# Interface edits in an antibody Fv against Csm2

The target was the type III-A CRISPR-associated protein Csm2 from Sutterellaceae.

Target sequence: MANNTTSYASSALPKISLESDSSELYADTAEEAARCCRSTKCNKQAQLRRFYDELVMWHEKVFNKQTAEEQEKCFRELLPFIQMMRAKAAYAQSRDLIDQNFRDLFNNLIREVKSPKTLHAAKLFFEAFLGFEKYFESLNKRN

Starting Fv, numbered sequentially along each chain: VH: EVQLVESGGGLIQPGGSLRLSCAASGLDLEGRRLHWVRQAPGKGLEWVSVLAPNGTPYYADSVKGRFTISRNNSKNTLYLQMNSLRAEDTAIYYCARHRLLSLRSWGQGTLVTVSS VL: DIQMTQSPSSVSASVGDRVTITCRASQGIGKYLAWYQQKPGKAPQLLIYAADKLHSGVPPRFSGSGSGTDFTLTITSLQPEDFASYYCQQTYEYPPATFGGGTKVEIK

All structures and binding outcomes described here were computed rather than measured.

## CDR-L2 and CDR-L3

The first variant was light A50I + Y92F. Light A50 lay against target L139, and light Y92 made a backbone hydrogen bond with target R38. With these edits, predicted binding was compromised. No reliable pose emerged. Isoleucine may have crowded L139, or the tyrosine hydroxyl may have mattered, but the effects could not be separated.

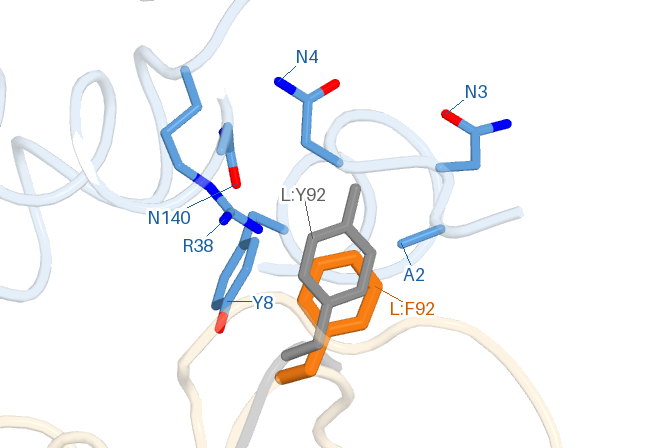
Light Y92F, with the old side chain gray, the new one orange and target residues, including Y8, R38 and N140, blue. Dashes in these pictures mark polar contacts in a single prediction; the description keeps to bonds found in a majority of the models.

Light A50R + T91V changed the alanine beside target L139 and a threonine with a backbone hydrogen bond to target R35. Relative to the baseline, the best design so far, the pair lowered predicted affinity. Its placement on the target was uncertain. Both variants with a larger light residue 50 had lost ground, suggesting little room beside L139, although each carried a second edit.

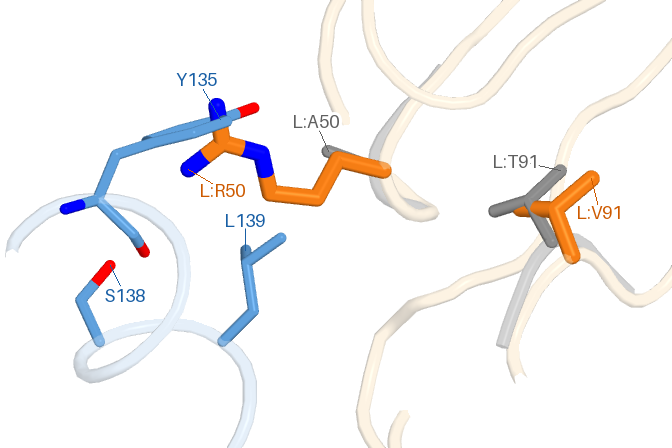
Light A50R + T91V, laid onto the earlier design's pose, with target Y135, S138 and L139.

## CDR-H1 and CDR-L1

Heavy R33N replaced an arginine that formed a salt bridge with target E32 but also sat near the positively charged target R35. The edit made predicted binding about the same, and it was not kept. The asparagine hydrogen-bonded to E32. Relief from the repulsion may have offset the loss of the salt bridge.

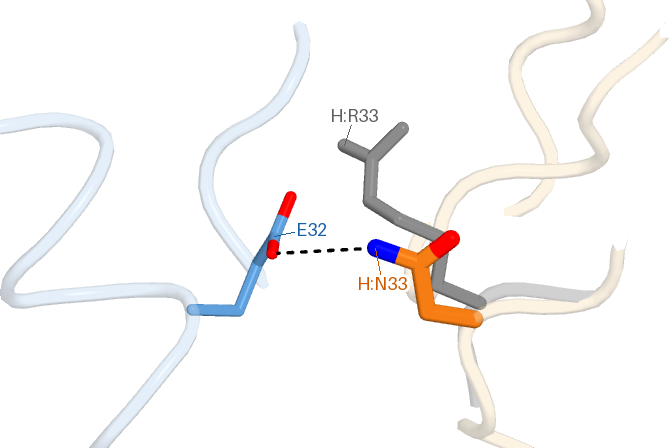
Heavy R33N with target E32.

In heavy R32L + light Y32W, the arginine had formed salt bridges with target E24 and D28. The tyrosine had rested against target R38, L139 and N140, hydrogen-bonding to R38 and N140. The change hurt predicted binding, and the model could not settle on a pose. Leucine offered the acidic residues no polar partner, and tryptophan may have been too bulky for its site.

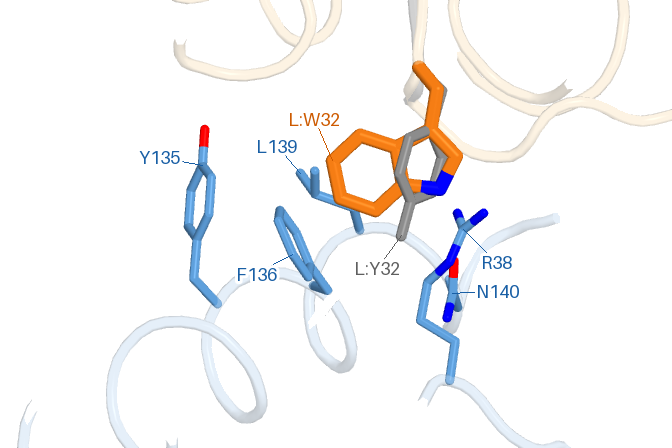
Light Y32W, laid onto the earlier design's pose, with target R38, F136, L139 and N140.

## CDR-H3

Heavy L100K + light E93Y altered a leucine that contacted target F132 and made a backbone hydrogen bond with target E31, along with a CDR-L3 glutamate that only grazed target S7. The variant was predicted to be a looser binder than the baseline. It had no dependable pose. A charged lysine was plausibly a poor neighbor for the F132 ring, though the light edit may have contributed.

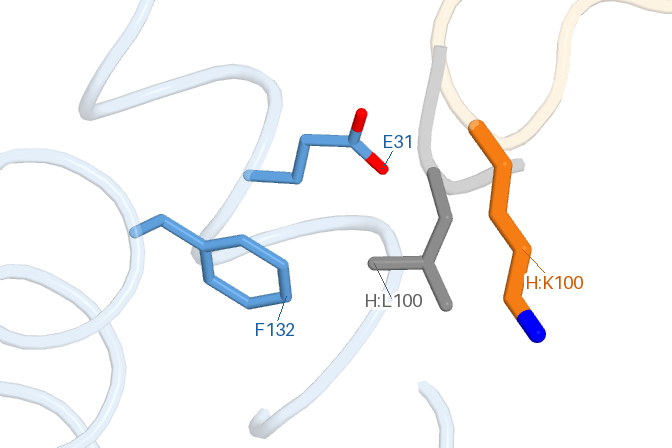
Heavy L100K with target E31 and F132.

Heavy R99W + L100Y replaced the same leucine and the adjacent arginine, which formed salt bridges with target D28 and E31. With both edits in place, modelled binding was compromised. The binding mode was left unresolved. Tryptophan could not supply the charge that paired with those acids, and adjacent aromatic rings may have crowded the loop.

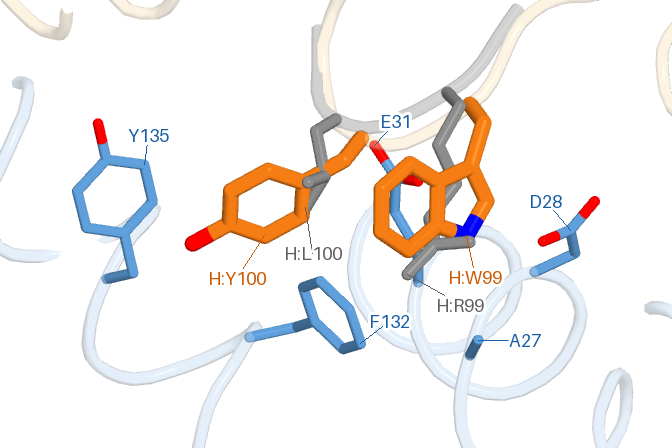
Heavy R99W + L100Y with target D28, E31, F132 and Y135.

## CDR-H2 and the other loops

Heavy N54H + light K53Y changed a CDR-H2 asparagine that contacted target A12 and hydrogen-bonded to the backbone of target S11. The CDR-L2 lysine had only brushed target Y135. Against the baseline, the pair lowered computed affinity, and no trustworthy pose was obtained. The histidine ring may have been unable to reproduce the geometry of the asparagine's hydrogen bond.

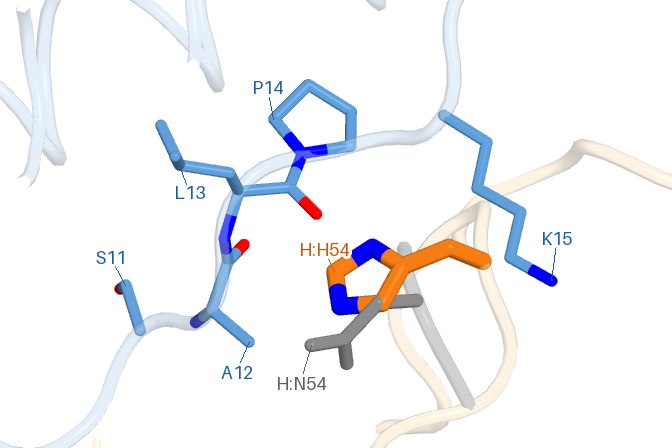
Heavy N54H with target S11, A12, L13 and P14.

Heavy G31N added a side chain at a CDR-H1 position that had no consistent contact with the target. It made predicted binding stronger, and this variant became the baseline. The asparagine hydrogen-bonded to target E24, while heavy P53 lost its contact with target P14. The gain probably came from placing a hydrogen-bond donor within reach of the carboxylate.

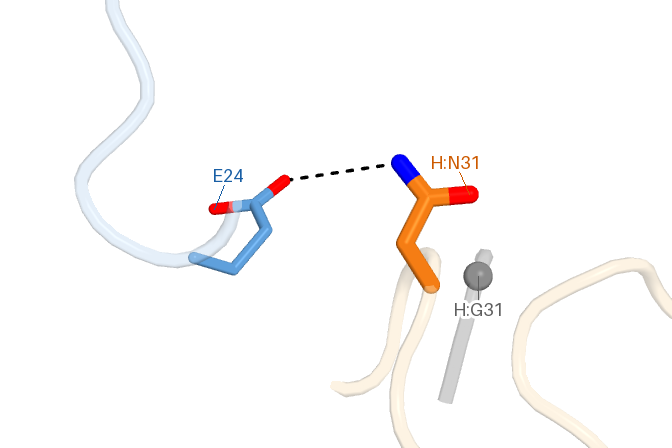
Heavy G31N with target E24.

The next variant was heavy P53I + light Y32F. The proline lay against target E32. The tyrosine contacted target R38, L139 and N140, with hydrogen bonds to R38, N140 and the F136 backbone. The change helped predicted binding, and both edits were carried forward.

Heavy I53 reached target D28 as well as E32, and light F32 nestled against target F136, L139 and N140. Heavy Y58 gained a hydrogen bond to target S11, and light Y94 gained hydrogen bonds to target E32 and R35, while heavy R99 lost its salt bridge with target E31. The hydroxyl at light 32 was thus dispensable in this combination. Better nonpolar packing may explain the gain, but neither edit was tested alone.

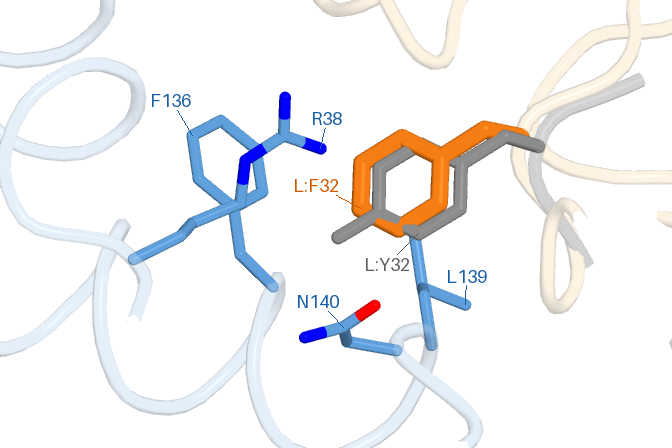
Light Y32F with target R38, F136, L139 and N140.

Heavy L101W + light Y92A changed a CDR-H3 leucine that contacted target Y135 and F136 and made a backbone hydrogen bond with target E31. It also removed the ring of light Y92, whose backbone bonded to target R38. The variant was predicted to be a far looser binder than the baseline. No credible pose was found. Tryptophan may have overfilled the space beside the target's aromatic residues, and alanine may have left CDR-L3 less well supported.

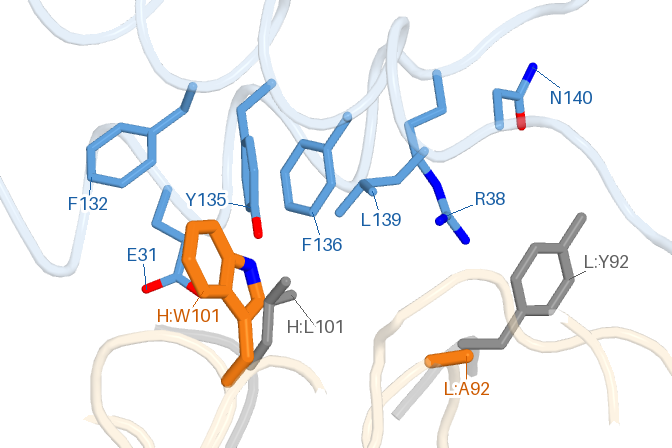
Heavy L101W + light Y92A with target E31, R38, Y135 and F136.

Heavy N54M replaced the asparagine that, in this baseline, contacted target A12 and hydrogen-bonded to the backbone at target S11 and L13. With this single edit, predicted binding was severely compromised, and the pose became uncertain. Methionine lacks the side-chain amide, so those hydrogen bonds were probably an important anchor.

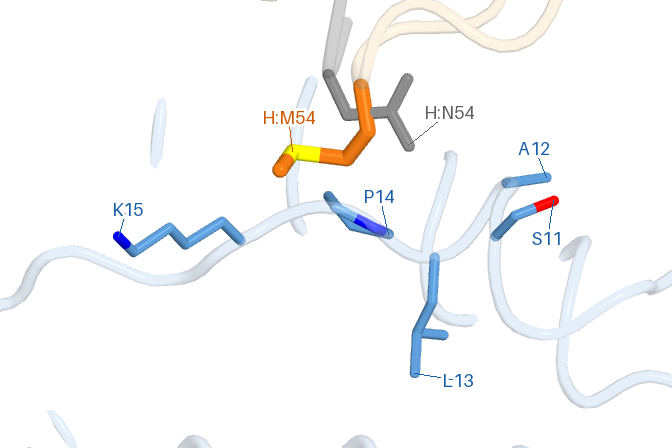
Heavy N54M with target S11, A12, L13 and P14.

Heavy N54W + light F32N changed that asparagine together with the phenylalanine lying against target F136, L139 and N140. Relative to the baseline, the pair sharply lowered predicted affinity. The model gave no firm placement. Histidine, methionine and tryptophan at heavy 54 had all accompanied losses, consistent with a need for a compact amide. Asparagine at light 32 probably also gave up useful hydrophobic contact.

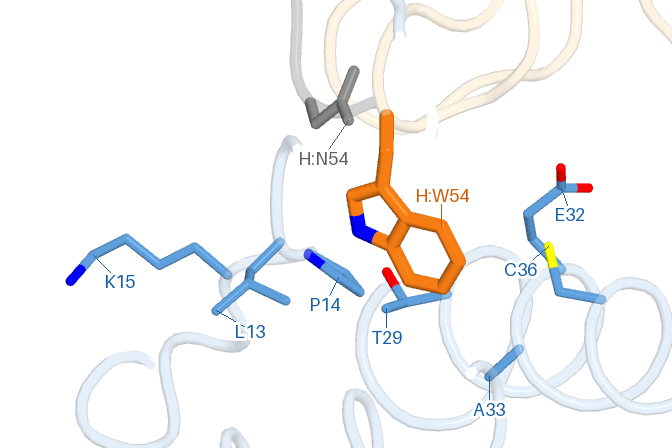
Heavy N54W with target L13, P14, T29, E32 and A33.

## CDR-H1 and the light framework

In heavy R32N + light Y49W, the arginine had lain against target D28 and formed a salt bridge with it, while the framework tyrosine had made only marginal contact with target Y135. The edits made predicted binding weaker.

Heavy N32 hydrogen-bonded to target E24, and light W49 rested against Y135. Heavy N31 gained a hydrogen bond to target T29. Heavy D28 gained a backbone hydrogen bond with E24, but also brought its negative charge close to that glutamate. Heavy I53 lost contact with target D28, and heavy H98 lost a hydrogen bond to target E31. The repulsion and lost contacts may have outweighed the additions.

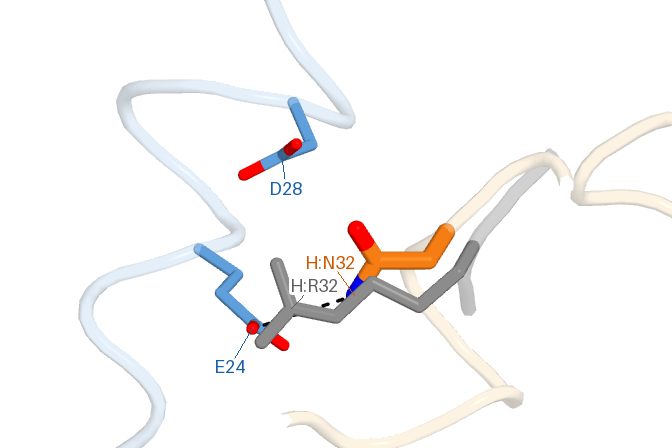
Heavy R32N with target E24 and D28.

Heavy R32Y + light Y49F changed the same residues, the arginine paired with target D28 and the tyrosine at the edge of target Y135. The change greatly helped predicted binding, and the variant became the baseline.

Heavy Y32 hydrogen-bonded to target E24 and lay against both E24 and D28, whereas light F49 still only skimmed Y135. Heavy I53 gained a backbone hydrogen bond with target E32 and heavy Y58 contacted target A12, while light Y94 lost its hydrogen bond to E32. Tyrosine combined a broad surface with a hydrogen-bond donor, which neither leucine nor asparagine had done. It was the likelier source of the gain, although no variant isolated it.

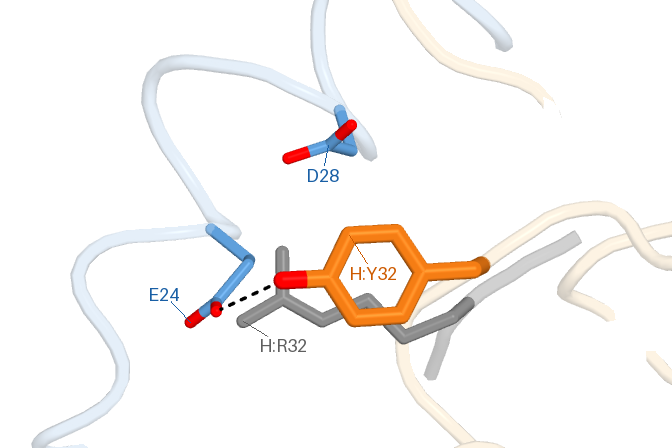
Heavy R32Y with target E24 and D28.

## The resulting interface

The best design carried heavy G31N + R32Y + P53I and light Y32F + Y49F. It was predicted to bind far better than the starting Fv, with a confidently modelled interface.

Final sequence: VH: EVQLVESGGGLIQPGGSLRLSCAASGLDLENYRLHWVRQAPGKGLEWVSVLAINGTPYYADSVKGRFTISRNNSKNTLYLQMNSLRAEDTAIYYCARHRLLSLRSWGQGTLVTVSS VL: DIQMTQSPSSVSASVGDRVTITCRASQGIGKFLAWYQQKPGKAPQLLIFAADKLHSGVPPRFSGSGSGTDFTLTITSLQPEDFASYYCQQTYEYPPATFGGGTKVEIK

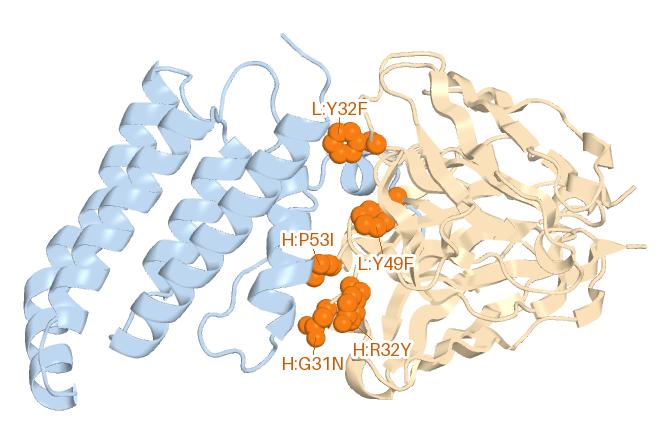
The whole final complex, with the target pale blue, the binder pale orange and side chains that differ from the start as orange spheres.

Along the acidic surface formed by target E24, D28, E31 and E32, the predictions favored a mix of hydrogen bonding, packing and charge: asparagine at heavy 31, tyrosine at heavy 32, isoleucine at heavy 53 and arginine at heavy 99. Salt bridges were not required everywhere, as heavy 33 accepted either arginine or asparagine. At the target loop from S11 to L13, the predictions favored the small amide of heavy N54, the clearest single-residue requirement.

Around target F132, F136 and L139, they favored moderately sized nonpolar side chains, namely leucine at heavy 100 and 101 and phenylalanine at light 32, with a small alanine at light 50. Light Y92 and Y94 were retained against target R38 and R35. The predictions argued against replacing heavy N54 and, less firmly because the edits came in pairs, against adding bulk or charge to this hydrophobic patch.